Designing a Nanobody Against an HxlR Family Regulator

The starting design is a nanobody that lays CDR2, CDR3 and part of its framework against a DNA-binding HxlR family transcriptional regulator from Actinoplanes campanulatus. All structures and binding effects here are computed predictions, not measurements.

Target: MATDILRRVGEKWSVLLLAVLQHGPRSFNQLDRTVEGLSRRILTRTLRALEGDGLISRRPAGDRMEYALTDLGRSLLPLIVAIGEWAFEHAPQIEAARQRGGVR

Starting design: QVQLQESGGGLVQPGGSLRLSCAASGTISGSTALGWYRQAPGKERELVASILFRGFTLYAESVEGRFTISRDNVKNTLYLQMNSLKPEDTAMYYCRDFITESWGQGTQVTVSS

A model of the two together, with the target as the first chain:
Amino acid sequence: MATDILRRVGEKWSVLLLAVLQHGPRSFNQLDRTVEGLSRRILTRTLRALEGDGLISRRPAGDRMEYALTDLGRSLLPLIVAIGEWAFEHAPQIEAARQRGGVR
Amino acid sequence: QVQLQESGGGLVQPGGSLRLSCAASGTISGSTALGWYRQAPGKERELVASILFRGFTLYAESVEGRFTISRDNVKNTLYLQMNSLKPEDTAMYYCRDFITESWGQGTQVTVSS
């Protein structure tokens, strides 16, 4: 379970889509425009994976379908943010270790 | 809507370095989803790097280890440090705000021997 979530967080587009959806629901076409350079096929696959994990939901909004964060997805976001902040805070220390760790 | 302006492009030899900057002329609306795209002649625009929140960074495989994206929150400036440049890095580079869907005008990077 935790390994699958960590894999999700490491995927190129998943965190970006979650970050965009933090600011409110989006239709498929809005997401496609927002993350230009991501093929529609890859966008669909990524959205399916996030929906399959229960992190986002797809629901009717007028004449179209929208994607939105679920309560589960919203509960994950602070953890993703914390990982990013930890990495930012410790980047000099990590980089220094990597330079020394040419032996390790 | 935020207006984005890139700078720092130029002509450089293979193996060289450049630092691109993207300044916002308006208010970045608290957006924490910013990135750099590039477009080489005859190719589609591709994502090069993104910075989400303060420190969650993602890189295209072709630039990982060579490029570093960063953000100065005081100056509201996004940076792309490009090291070990290769001819295939030649492209117009664009700043992107994913939340507002804003693009910059682009800055040309040319890597040639």

Numbering runs sequentially along each chain, not by an antibody scheme. The binder's CDR2 covers a largely nonpolar helical surface that includes target Val15, Leu16, Ala19 and Val81. CDR3 reaches target Val20, His23, Arg33 and Thr34, while framework Arg45 forms a salt bridge with target Glu36. Each candidate mutates the binder and is compared with the reference, the best design so far.

Problem: Leu52 packs against target Val15 and Leu16, Arg96 hydrogen-bonds to the backbone of target Arg33 and Thr34, and Ile99 touches target Val20 and His23. What do Leu52Trp, Arg96Leu and Ile99Glu do?

Solution: The candidate underperforms badly in silico and has no reliable pose. Tryptophan may crowd the helix, and glutamate may suit the valine poorly.

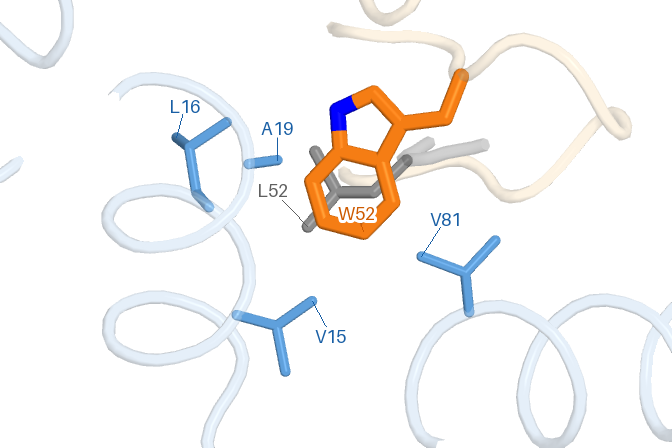
Leu52Trp near target Val15, Leu16 and Ala19, with the old side chain gray, the new orange and the target blue. In every panel, a dashed line is a polar contact in that particular model; some don't hold up in repeat predictions, and the text doesn't count them.

Problem: What about Arg96Ser and Ile99Leu, which alter the same CDR3 hydrogen bonds and packing?

Solution: Again the candidate underperforms heavily in silico, with no settled placement. Serine's short reach or leucine's different branching could be responsible.

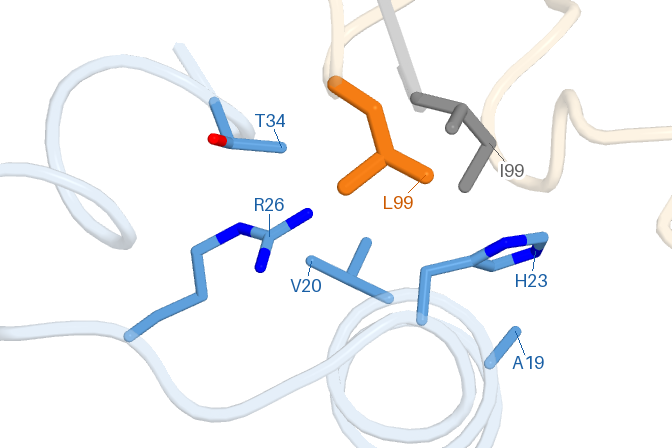
Ile99Leu on the reference's pose, near target Val20 and His23.

Problem: Phe53 lies against target Ala19, Leu77 and Val81, and Phe98 against target Leu16 and Thr34. How do Phe53Tyr and Phe98Leu fare?

Solution: This pair outperforms the reference in silico and replaces it. Tyr53 keeps the Ala19 and Val81 contacts and hydrogen-bonds to target Gln22, while Leu98 only grazes the target. Framework Leu47 gains a backbone hydrogen bond with target Glu36. The binder may seat better overall, but neither mutation is isolated.

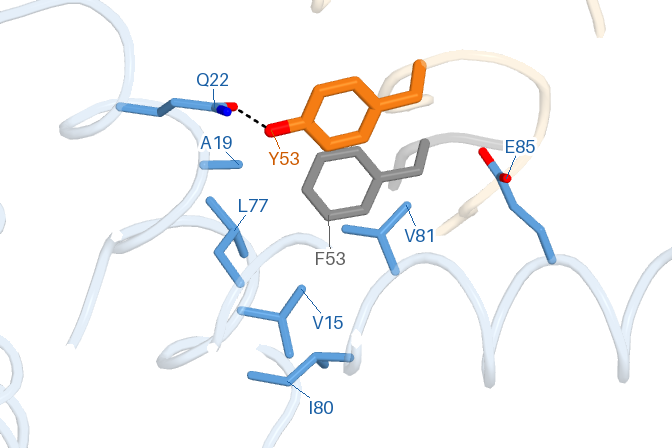
Phe53Tyr near target Ala19, Gln22 and Val81.

Problem: Leu52 now touches target Val15, Leu16 and Ala19, Phe56 rests on target Val15 and Gly84, and Leu98 makes little contact. What follows from Leu52Val, Phe56Ile and Leu98Val?

Solution: The trio greatly underperforms in silico, leaving the pose uncertain. Every side chain shrinks, so nonpolar surface may go uncovered.

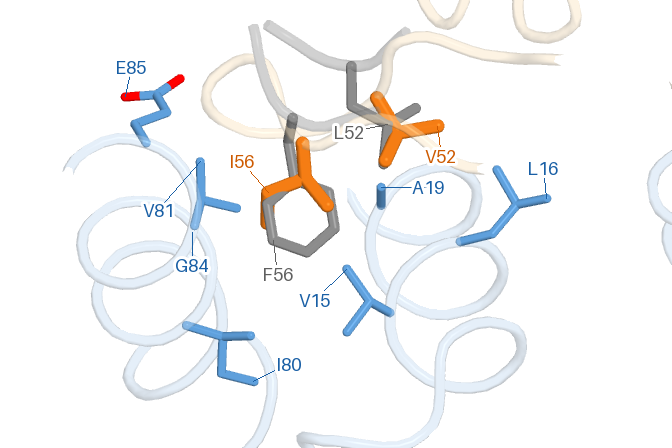
Leu52Val and Phe56Ile on the reference's pose, near target Val15, Leu16 and Gly84.

Problem: What if those two CDR2 positions, both touching target Val15, take Leu52Pro and Phe56Ile?

Solution: In silico, this underperforms by a wide margin, and no dependable pose emerges. The shared loss of Phe56 is suggestive, since a flat ring can lie close over a helix's glycine.

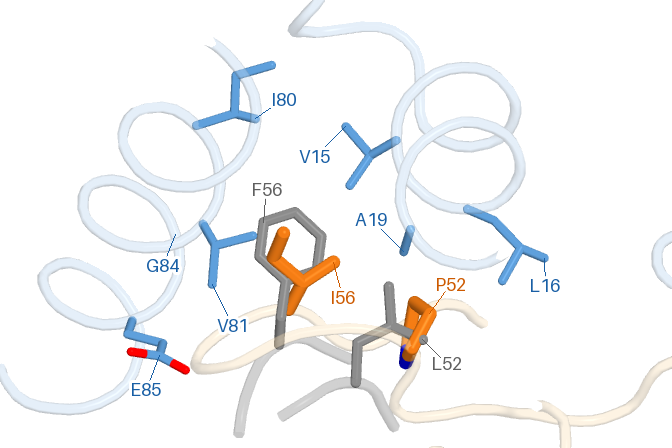
Leu52Pro and Phe56Ile on the reference's pose, near target Val15 and Gly84.

Problem: Ser50 brushes target Leu16, which Leu52 also contacts, and Leu58 packs against target Lys12 and Leu16. How do Ser50Asp, Leu52Gln and Leu58Ile compare?

Solution: They underperform severely in silico, without a trustworthy pose. Burying a charge and an amide beside that leucine is probably costly.

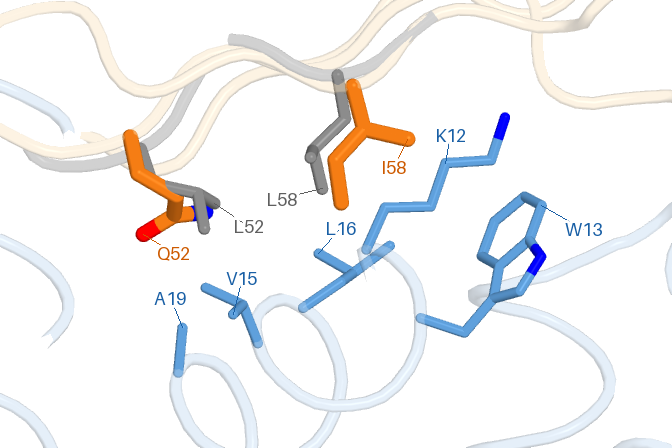
Leu52Gln and Leu58Ile on the reference's pose, near target Lys12 and Leu16.

Problem: Arg54 has a backbone hydrogen bond with target Glu85, and Gly55 skims target Glu85 and Phe88. What comes of Arg54Ser and Gly55Pro?

Solution: The candidate underperforms sharply in silico and cannot be placed with confidence. Proline may distort the turn, and serine removes a positive charge near the glutamate.

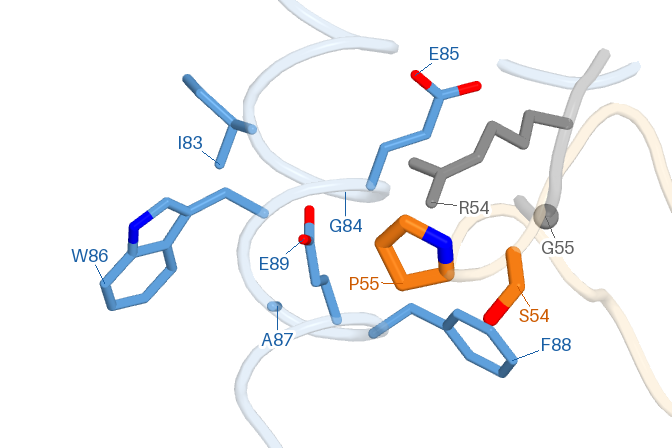
Arg54Ser and Gly55Pro on the reference's pose, near target Glu85 and Phe88.

Problem: Ser31 has no lasting contact, Gly55 sits near target Glu85, and Arg96 bonds to target Arg33's backbone despite their like charges. What happens with Ser31Glu, Gly55Ser and Arg96Glu?

Solution: This set strongly underperforms in silico, its pose unresolved. Glutamate cannot donate arginine's hydrogen bond, but the cause remains unclear.

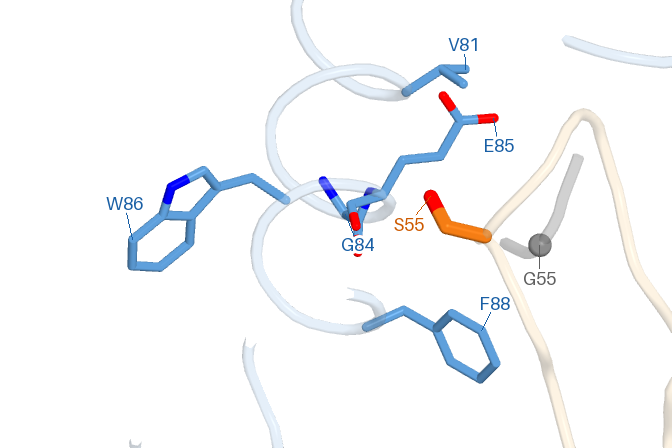
Gly55Ser on the reference's pose, near target Gly84, Glu85 and Phe88.

Problem: Leu52 and Tyr53 both touch target Ala19, and Tyr59's backbone bonds to target Lys12. What is the effect of Leu52Trp, Tyr53Ile and Tyr59Trp?

Solution: The result underperforms badly in silico, with no clear pose. Trp52 may again be too bulky, while position 53 loses its ring.

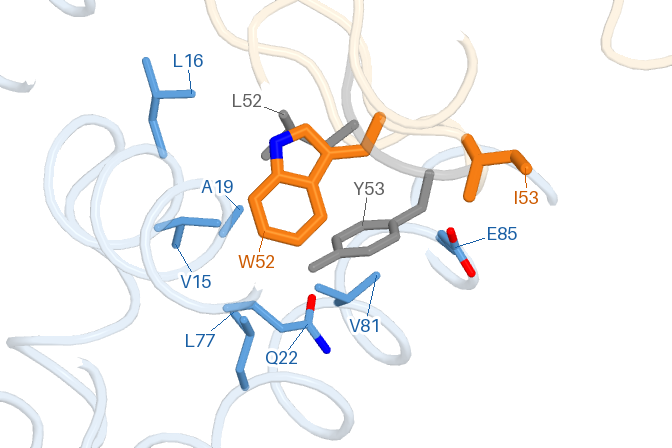
Leu52Trp and Tyr53Ile on the reference's pose, near target Val15, Ala19 and Gln22.

Problem: Leu52 and Leu58 share target Leu16, and Arg96 still bonds to target Arg33. Where do Leu52Ile, Leu58Met and Arg96Ile lead?

Solution: The candidate outperforms the reference in silico and takes its place. Ile52 retains target Val15 and Leu16, Met58 adds target Trp13 to its contacts, and Ile96 has no steady partner. Flexible methionine may fit better, or removing charge repulsion may help. Arg96 is evidently dispensable here.

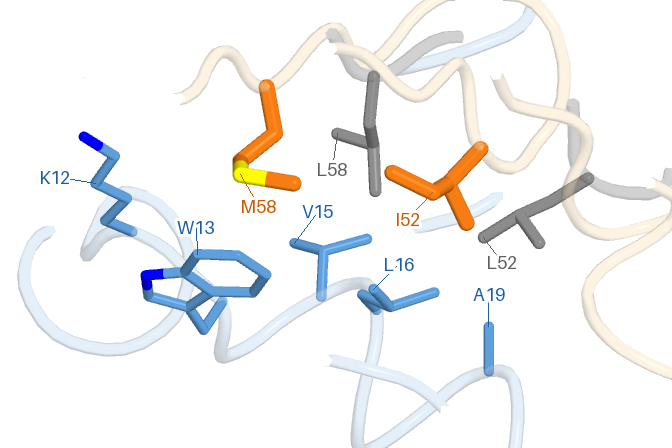
Leu52Ile and Leu58Met near target Lys12, Trp13, Val15 and Leu16.

Problem: Ala33 hardly reaches target Leu16, Ile52 packs against target Val15 and Leu16, and Ile96 touches nothing consistently. What do Ala33Ile, Ile52Pro and Ile96Arg bring?

Solution: They outperform the reference in silico and are carried forward. Ile33 covers target Ala19 and Val20, plausibly filling a nonpolar gap. Pro52 keeps its predecessor's contacts, Arg96 regains its hydrogen bond, and Arg54 forms a salt bridge with target Glu85. Proline's acceptability here casts more suspicion on Phe56Ile in their earlier pairing.

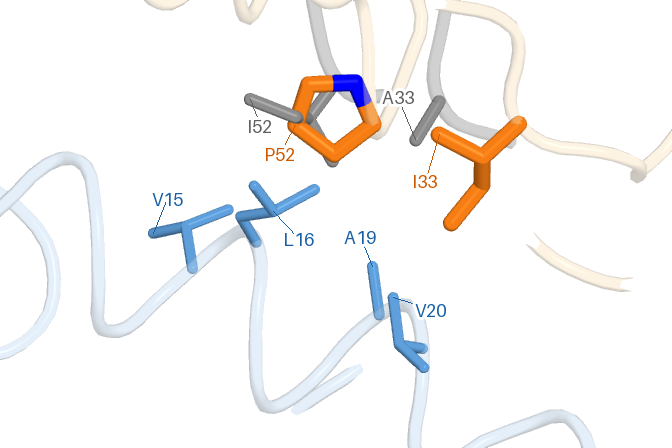
Ile52Pro and Ala33Ile near target Val15, Leu16, Ala19 and Val20.

Problem: Ser31's backbone now bonds to target His23, while Tyr53 bonds to target Gln22 and packs against target Val15, Ala19, Ile80 and Val81. How do Ser31Thr and Tyr53Phe perform?

Solution: The candidate roughly matches the reference in silico, so the reference stays. Both hydrogen bonds vanish but the ring's packing remains, suggesting that it matters more than the hydroxyl.

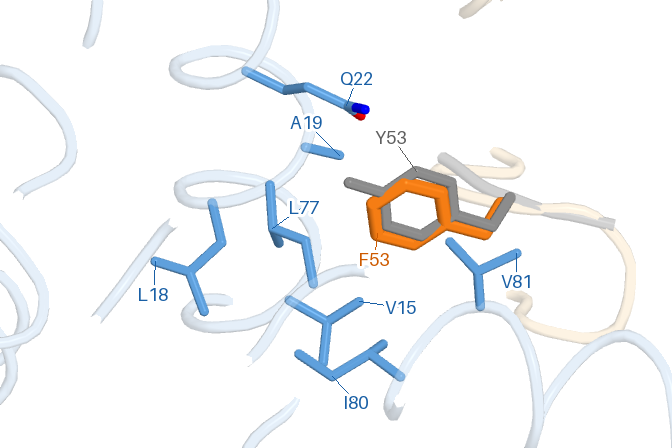
Tyr53Phe near target Ala19, Gln22, Ile80 and Val81.

Problem: Ser50 just reaches target Leu16, and Gly55 lightly touches target Gly84 and Phe88. What do Ser50Lys and Gly55Ala change?

Solution: This pair underperforms greatly in silico. Lys50 bonds to the backbone of target Thr34 and Glu36, and Ala55 packs against target Gly84 and Phe88. However, the binder shifts, losing the Arg45 salt bridge and the Tyr37 and Leu47 backbone bonds to the target. Lysine probably displaces these framework contacts.

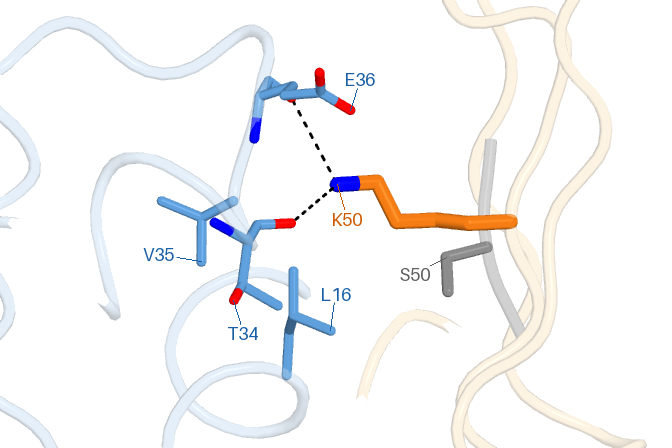
Ser50Lys near target Leu16, Thr34 and Glu36.

Problem: Thr32 grazes target His23, Ile33 covers target Ala19 and Val20, and Tyr53 bonds to target Gln22. What about Thr32Tyr, Ile33Ala and Tyr53Phe?

Solution: In silico, the candidate underperforms by a large margin. Neither Tyr32 nor Ala33 holds a contact, whereas Phe53 stays packed. Since Phe53 was tolerated before, the CDR1 mutations are the likelier cause, perhaps through lost Ile33 packing.

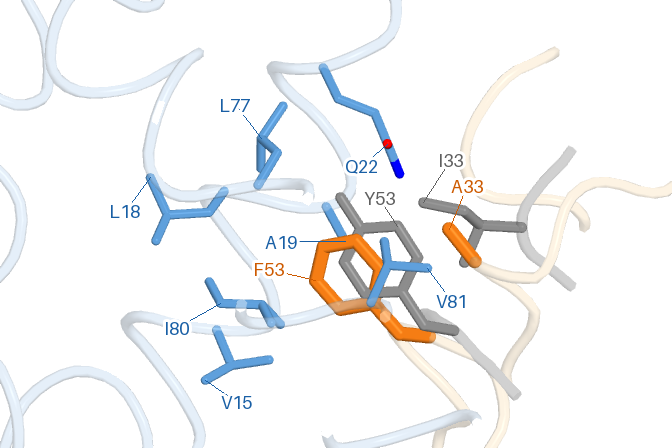
Tyr53Phe and Ile33Ala, with target Ala19, Gln22 and Val81.

Problem: With Tyr53 bonded to target Gln22 and Gly55 close to target Phe88, how do Tyr53Phe and Gly55Asn fare?

Solution: They perform about level with the reference in silico and are not kept. Phe53 packs without the hydrogen bond, and Asn55 meets target Phe88 while Arg54 loses that contact, possibly an even trade.

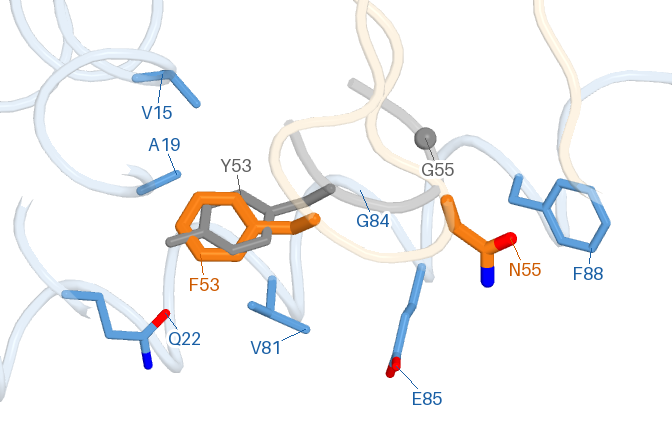
Tyr53Phe and Gly55Asn near target Gln22, Val81 and Phe88.

Problem: Ser50 and Gly55 touch the target only lightly, while Ile99 packs against target Val20 and His23 and bonds through its backbone to target Arg26. What results from Ser50Tyr, Gly55Leu and Ile99Val?

Solution: The candidate underperforms heavily in silico. Tyr50 meets target Leu16 and Leu55 meets target Gly84, but Val99 loses target Val20, Phe56 loses target Ile83 and Gly84, and the Arg45 salt bridge breaks. The added bulk may push established contacts apart.

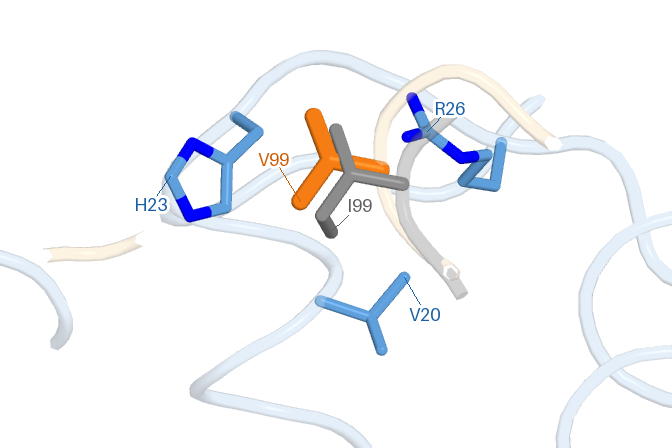
Ile99Val near target Val20, His23 and Arg26.

The best design carries Ala33Ile, Leu52Pro, Phe53Tyr, Leu58Met and Phe98Leu. It far outperforms the start in silico, with a confidently predicted interface.

Final design: QVQLQESGGGLVQPGGSLRLSCAASGTISGSTILGWYRQAPGKERELVASIPYRGFTMYAESVEGRFTISRDNVKNTLYLQMNSLKPEDTAMYYCRDLITESWGQGTQVTVSS

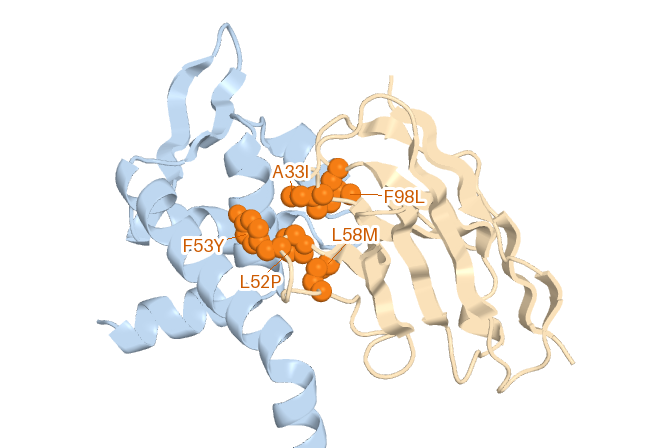
The final complex, with the target pale blue, the binder pale orange and side chains that differ from the start as orange spheres.

The predictions favor close nonpolar coverage of the target's helices: Ile33 over target Ala19 and Val20, compact Pro52 over Val15 and Leu16, Met58 against Lys12, Trp13 and Leu16, and Ile99 against Val20 and His23. They also favor rings at binder positions 53 and 56, near target Ile80, with tyrosine or phenylalanine acceptable at 53. Around this core, the binder's Tyr37, Arg45 and Leu47 hold the target's Thr34 to Glu36 stretch, and Arg54 pairs with target Glu85.

The predictions discourage large or charged residues at binder position 50, tryptophan or glutamine at 52, proline or leucine at 55, and shrinking Ile33, Phe56 or Ile99. These mutations all come in combinations, so each warning is an inference. New contacts appear worthwhile only when the existing anchors stay seated.